The target is NADPH oxidoreductase from Hexamita inflata.

Target sequence: MKTLVIVFHPDPKRSHRNSALLDHINKLSNTTIRTISSFDIDVKMEQELILCFERIIFQFPLFWYSVPACGKSYIDQVFTNEFSKCGLGERTTVLKGKHMKMVYTTGGPKSFYTQPMIVTQSWQMFAEYLGMIWEDPFVLYGGQDENLADQYSEQLAT

Starting binder: MTPRELYERIKAGGPLRPASDPFPKDFEEQVKALREELGVEYTPAVESALARLVVAIPRYKAGIIPEAEMEERLADLERAVEAL

Computed backbone of the complex, before any changes:
Amino acid sequence: MKTLVIVFHPDPKRSHRNSALLDHINKLSNTTIRTISSFDIDVKMEQELILCFERIIFQFPLFWYSVPACGKSYIDQVFTNEFSKCGLGERTTVLKGKHMKMVYTTGGPKSFYTQPMIVTQSWQMFAEYLGMIWEDPFVLYGGQDENLADQYSEQLAT
Amino acid sequence: MTPRELYERIKAGGPLRPASDPFPKDFEEQVKALREELGVEYTPAVESALARLVVAIPRYKAGIIPEAEMEERLADLERAVEAL
Repeated sequence: MKTLVIVFHPDPKRSHRNSALLDHINKLSNTTIRTISSFDIDVKMEQELILCFERIIFQFPLFWYSVPACGKSYIDQVFTNEFSKCGLGERTTVLKGKHMKMVYTTGGPKSFYTQPMIVTQSWQMFAEYLGMIWEDPFVLYGGQDENLADQYSEQLAT
Repeated sequence: MTPRELYERIKAGGPLRPASDPFPKDFEEQVKALREELGVEYTPAVESALARLVVAIPRYKAGIIPEAEMEERLADLERAVEAL
């Protein structure tokens, strides 16, 4: 499946666990990485890039139980009303049937995150609103072995 | 290589990168590789024009983007290169 991994990080050079995840997927032939670290977005270019892929992955470190600010800004700018839904029902067909996946890392161990649905539920509603197929999230928690990133690359190999 | 020559190659389905290098996974590196083939330095205008040209190719081949719009995107790239 042709996959776009959109990485949200204000300082990508300082993200060790996110870099480890990316290192594991760099071997995949059908995967493209798009890194977003600022608020200055060429909206039409990003929309056209997204349309080239069958699976869209949003990958980020979890900041205060949510996406980094640059990622929220990207979503708000790129997923315009015309791109995300129909004015007369036709716009949603451009994203319909594409897959959405959330991938995130945490600073704290898994035991700190007793309510993971708080992180993912609104994104699942977002994917379903777009007519996209929601894939199970992948999470790398603080203190987990980075070799678990092999499971991430295995999920993308399908 | 000229912008026109690069465009005709990628329109025909040719490789997006120098033949001697591995295909980069990072989109910015893909655009950089194309810019290096043109023999020009980075500017925001060249990067933007290249990016906009590349992402349009699949929809152009599908008949969604007309030839006239592709020619306009190529002209934007030509102007960005000439401004150097």

All structures and binding outcomes described here are computed predictions, not measurements.

## Design 1

Changing binder arginine 52 to isoleucine is predicted to make binding far worse. Arg52, in helix 3, forms a salt bridge with target Asp42 and rests against Met45. With isoleucine, the binder has no reliable placement, perhaps because Asp42 needs a polar partner.

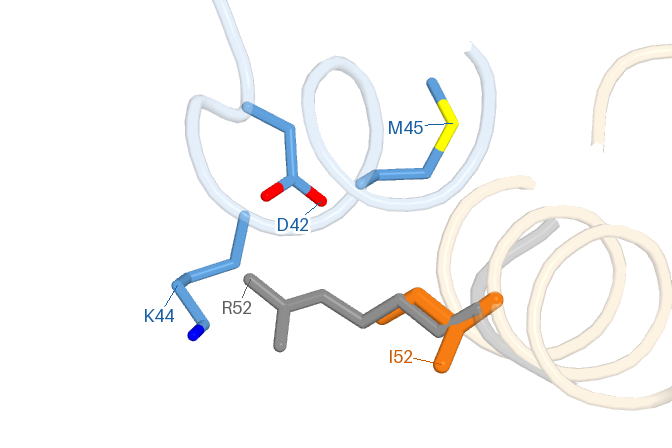
Arginine 52 to isoleucine, overlaid on the parent pose, with the old side chain gray, the new one orange, and target Asp42, Lys44 and Met45 blue. Here and below, any dashes link polar atoms that lie close in one sampled model; the description keeps to bonds found in a majority of the models.

## Design 2

With arginine 73 changed to tyrosine in helix 4, the design is predicted to bind far worse than the parent sequence. Neutral tyrosine cannot reproduce the salt bridge to target Glu48, which may be why the docking becomes uncertain.

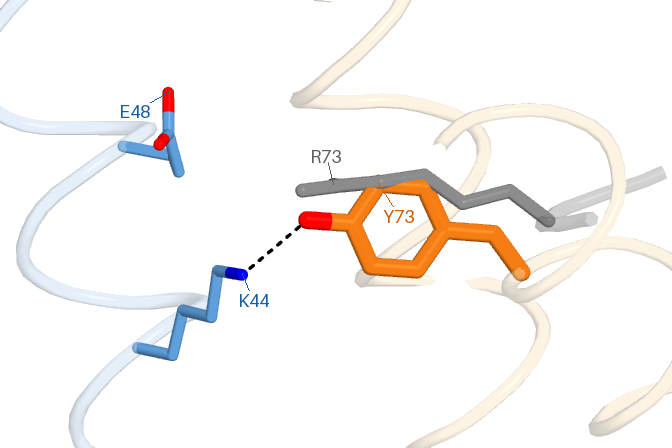
Arginine 73 to tyrosine, near target Lys44 and Glu48.

## Design 3

Phenylalanine 27 to leucine, together with arginine 59 to glutamine, gives much worse predicted binding. In the parent sequence, Phe27 in helix 2 lies against target Arg34, Met45 and Leu49, while binder Arg59 in helix 3 pairs with target Glu48. No dependable complex emerges, and losing either the ring or the charge could be responsible.

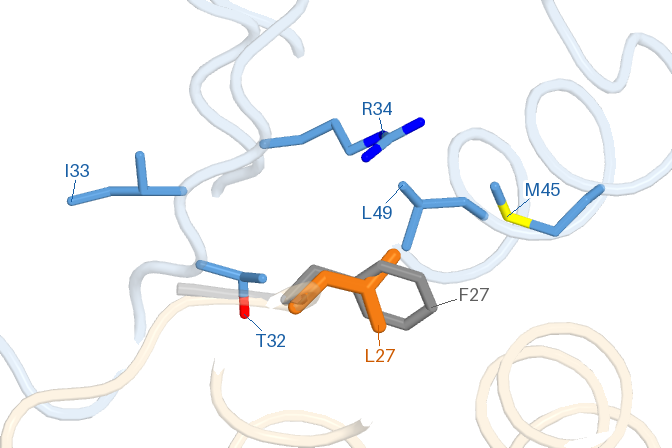
Phenylalanine 27 to leucine, among target Ile33, Arg34, Met45 and Leu49.

## Design 4

This design changes arginine 52 to lysine and arginine 73 to asparagine, and is predicted to bind far worse. The arginines bridge to target Asp42 and Glu48, respectively. Lysine keeps a charge with different geometry, while asparagine is short and neutral. The binder's placement is unresolved, and the two effects cannot be separated.

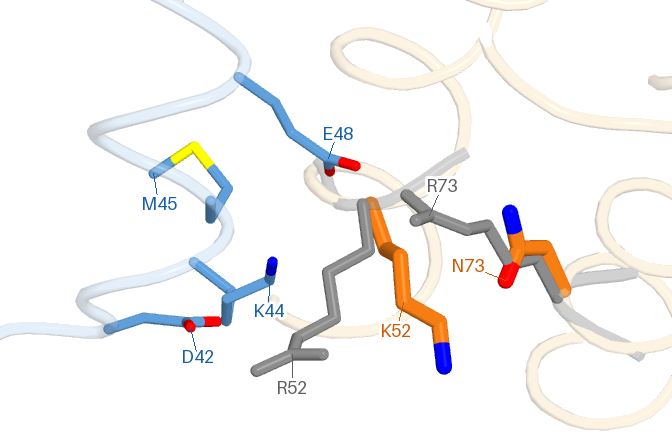
Arginine 52 to lysine and arginine 73 to asparagine, overlaid on the parent pose beside target Asp42, Lys44, Met45 and Glu48.

## Design 5

Predicted binding is far worse with valine 55 changed to leucine and arginine 59 to methionine. Val55, in helix 3, nestles among target Met45, Glu48 and Leu49. Leucine may crowd that site, and methionine cannot form the salt bridge to Glu48, but there is no trustworthy structure to check either idea.

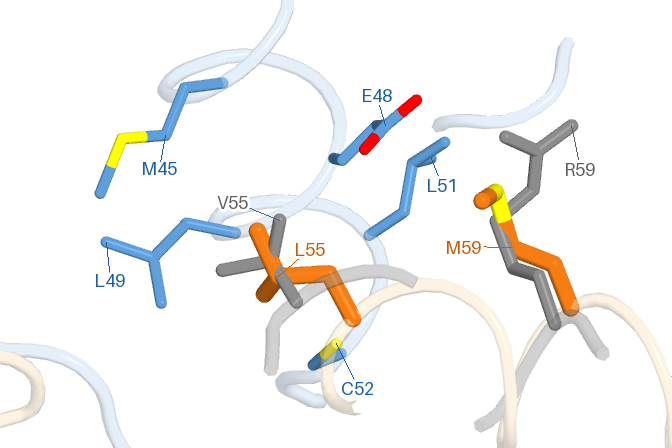
Valine 55 to leucine and arginine 59 to methionine, facing target Met45, Glu48, Leu49, Leu51 and Cys52.

## Design 6

Changing arginine 52 to histidine and proline 58 to methionine gives a design predicted to bind better. His52 replaces the salt bridge to target Asp42 with a hydrogen bond and close packing, and still touches Met45. Binder Met58 contacts target Cys52 as proline does, and may suit helix 3 better. Neither change can be credited alone.

Elsewhere, binder Asp26 gains a hydrogen bond to target Thr35. Among the contacts lost is binder Arg73's salt bridge to target Glu48, so that pairing appears dispensable here. Both changes carry forward.

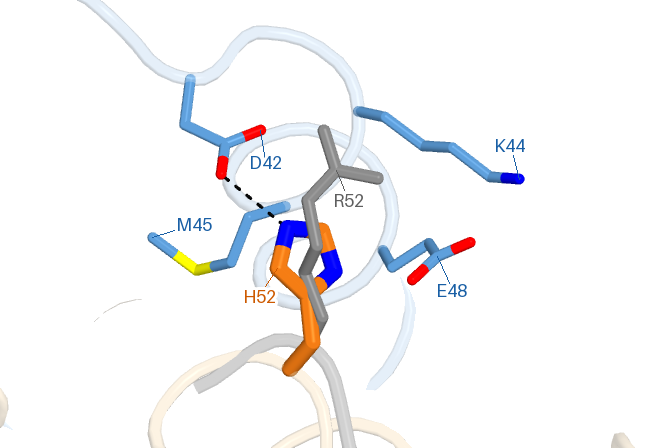
Arginine 52 to histidine, near target Asp42, Lys44, Met45 and Glu48.

## Design 7

Glutamate 28 to arginine, with methionine 58 to leucine, is predicted to bind far worse than the new parent sequence. Position 28, in helix 2, only grazes target Arg34 and Thr35 before and after, and Leu58 still meets target Cys52. These contacts explain little, though arginine near target Arg34 may cause repulsion.

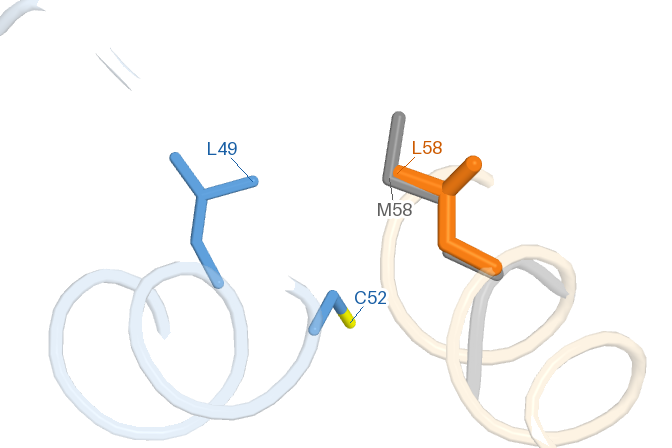
Methionine 58 to leucine, beside target Leu49 and Cys52.

## Design 8

Changing phenylalanine 27 to asparagine greatly worsens predicted binding, leaving no convincing bound arrangement. A small polar side chain probably cannot replace the ring's cover of target Met45, Leu49 and Arg34.

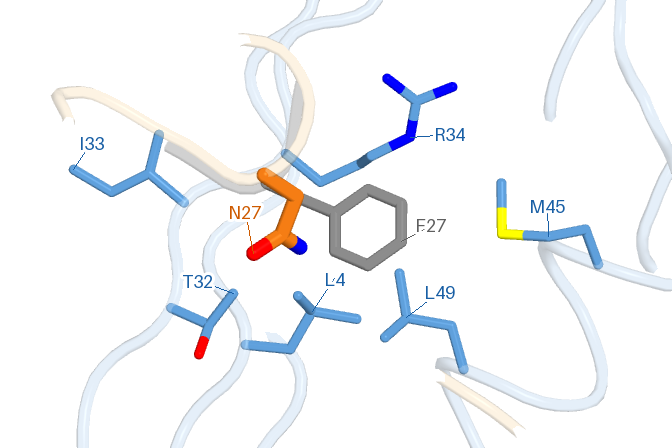
Phenylalanine 27 to asparagine, overlaid on the parent pose among target Ile33, Arg34, Met45 and Leu49.

## Design 9

With arginine 59 changed to tryptophan, the design is predicted to bind far worse. Arg59 lies along target Glu48 and complements its charge. A bulky, neutral ring seems poorly suited to that role, and the binder's position becomes uncertain.

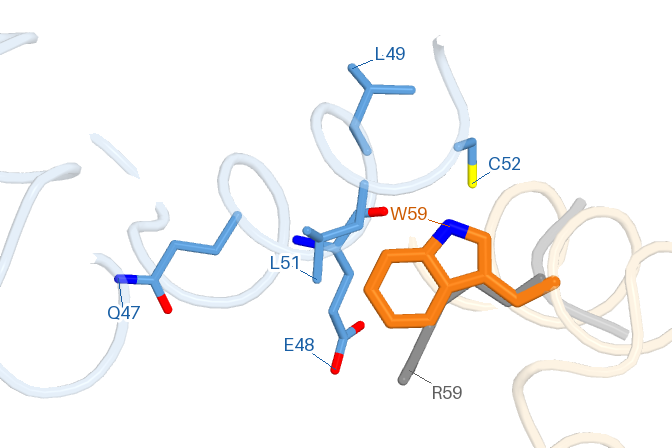
Arginine 59 to tryptophan, overlaid on the parent pose near target Glu48, Leu51 and Cys52.

## Design 10

Two loop changes, proline 15 to isoleucine and isoleucine 64 to methionine, yield better predicted binding. Position 15 has no lasting target contact in either form. Ile64 only brushes target Leu51, whereas the longer, flexible methionine settles against it. That hydrophobic contact is a plausible cause, although an indirect effect of binder Ile15 remains possible. Both changes join the parent sequence.

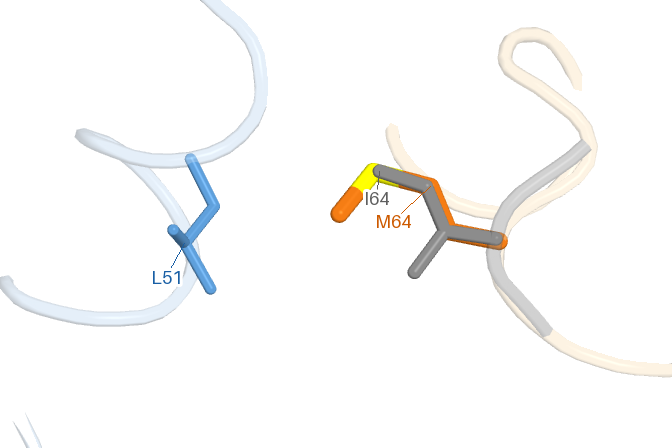
Isoleucine 64 to methionine, beside target Leu51.

## Design 11

Lysine 25 to leucine is predicted to bind worse. This loop lysine touches target Asn26 and hydrogen bonds to the backbones of Leu28 and Ile33. Leucine merely skims Asn26 and Ile33, and binder Phe27 loses contact with target Leu49, suggesting that lysine helps anchor this stretch.

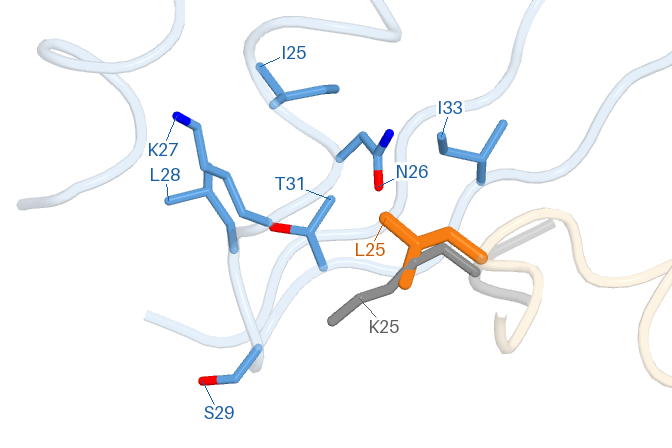
Lysine 25 to leucine, near target Asn26, Leu28 and Ile33.

## Design 12

Changing valine 55 to leucine and valine 81 to isoleucine makes predicted binding far worse. Leu55 retains contact with target Met45, Glu48 and Leu49, but binder Met58 parts from Leu49. Position 81, in helix 4, has no stable target contact. Crowding at 55 would also fit design 5, though neither design isolates it.

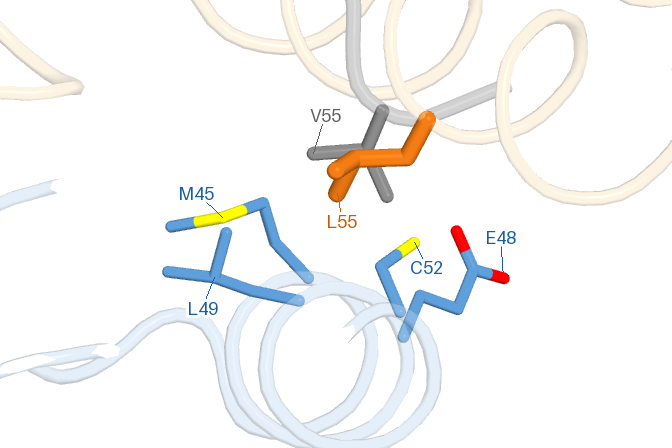
Valine 55 to leucine, among target Met45, Glu48, Leu49 and Cys52.

## Design 13

The design combining glutamate 28 to phenylalanine with methionine 64 to glutamate is predicted to bind far worse. It finds no reliable docking. Glutamate may be a poor neighbor for hydrophobic target Leu51, or the ring may fit badly beside target Arg34 and Thr35.

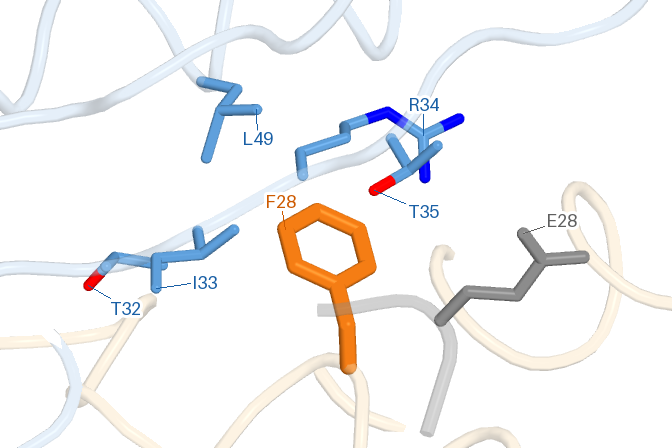
Glutamate 28 to phenylalanine, near target Arg34 and Thr35.

## Design 14

Phenylalanine 27 to tyrosine gives far worse predicted binding. Tyrosine preserves the backbone hydrogen bond to target Ile33 and the packing against Arg34, Met45 and Leu49, so the contacts do not explain the drop. Placing a hydroxyl in this largely nonpolar site may be costly.

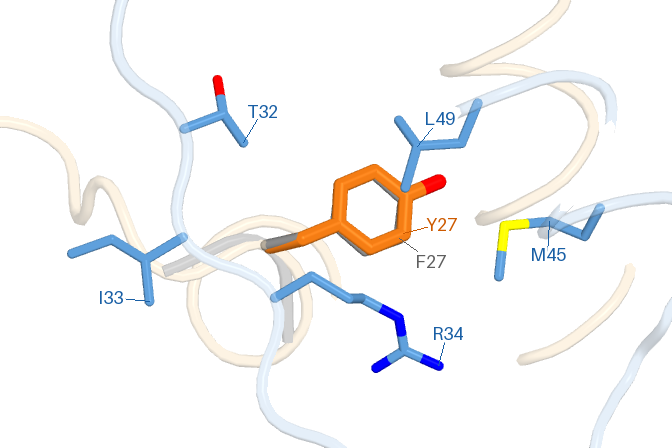
Phenylalanine 27 to tyrosine, among target Ile33, Arg34, Met45 and Leu49.

## Design 15

With glutamate 28 changed to asparagine, the design is predicted to bind better. Glutamate hardly engages target Arg34 and Thr35 in the parent sequence. Asparagine hydrogen bonds to Arg34 and the Thr35 backbone and rests against Thr35, so the shorter amide appears to match the spacing. Binder Ser48 also gains a hydrogen bond to target Asp42, and binder Ala51 meets target Met45. The change is kept.

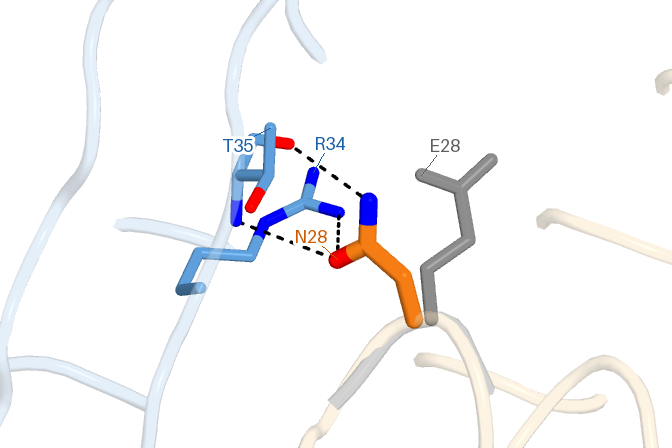
Glutamate 28 to asparagine, beside target Arg34 and Thr35.

## Design 16

Proline 24 to valine, paired with phenylalanine 27 to tyrosine, is predicted to bind far worse. The binder shifts: loop position 24 loses its backbone hydrogen bond to target Thr32, Tyr27 lacks the contact with target Met45, and binder Phe23 leaves target Lys2 and Phe53. Tyrosine alone is unfavorable in design 14, so valine's share is unclear.

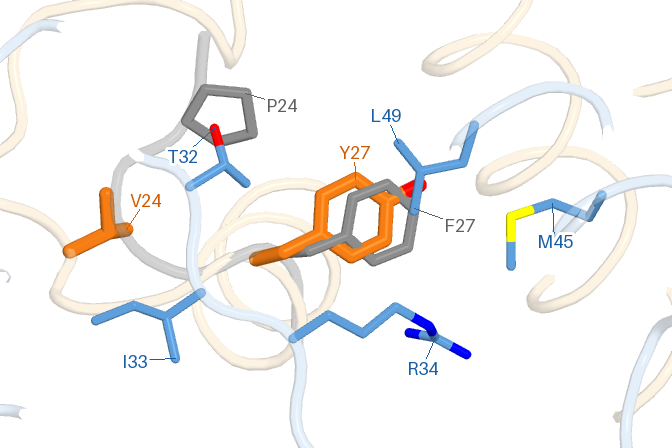
Phenylalanine 27 to tyrosine and proline 24 to valine, near target Thr32, Ile33, Arg34, Met45 and Leu49.

## Design 17

Changing arginine 59 to leucine worsens predicted binding. Leucine touches target Glu48 and Cys52, but that packing apparently cannot make up for the lost salt bridge to Glu48. Binder Phe23 and Pro24 also lose their target contacts.

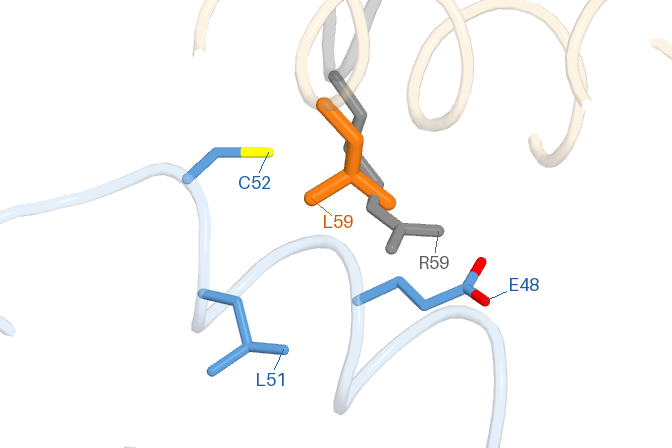
Arginine 59 to leucine, beside target Glu48, Leu51 and Cys52.

## Final sequence and design guidance

Design 15 is the best overall and is predicted to bind far better than the start. It carries Ile15, Asn28, His52, Met58 and Met64.

Final binder: MTPRELYERIKAGGILRPASDPFPKDFNEQVKALREELGVEYTPAVESALAHLVVAIMRYKAGMIPEAEMEERLADLERAVEAL

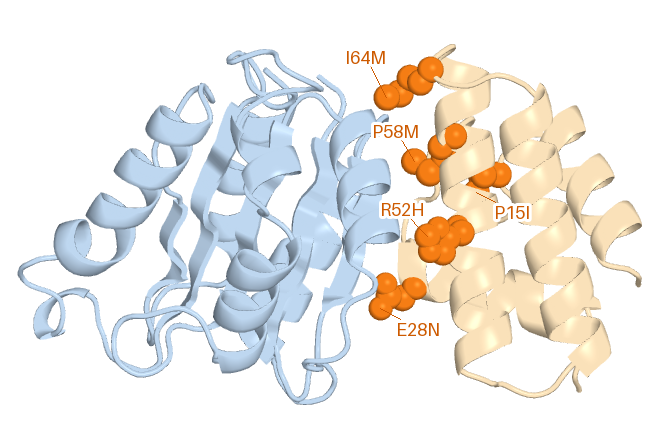
The final complex, with the target pale blue, the binder pale orange and side chains that differ from the start as orange spheres.

Along the target strand from Thr32 to Thr35, the predictions favor backbone hydrogen bonds from binder Pro24, Lys25 and Phe27, plus a short amide at 28. Phenylalanine at 27 suits the patch around target Met45 and Leu49, while tyrosine and asparagine each fare much worse.

Against target Asp42 and the following helix, they favor a hydrogen bonding residue such as histidine at binder position 52, and arginine at 59 opposite target Glu48. Compact valine at 55 and flexible methionines at 58 and 64 cover the target's hydrophobic Leu49, Cys52 and Leu51, although the support for these and for His52 comes from paired changes. The predictions argue against replacing the polar partners at binder positions 25, 52 and 59 with hydrophobic side chains, and, less certainly, against added bulk at 55.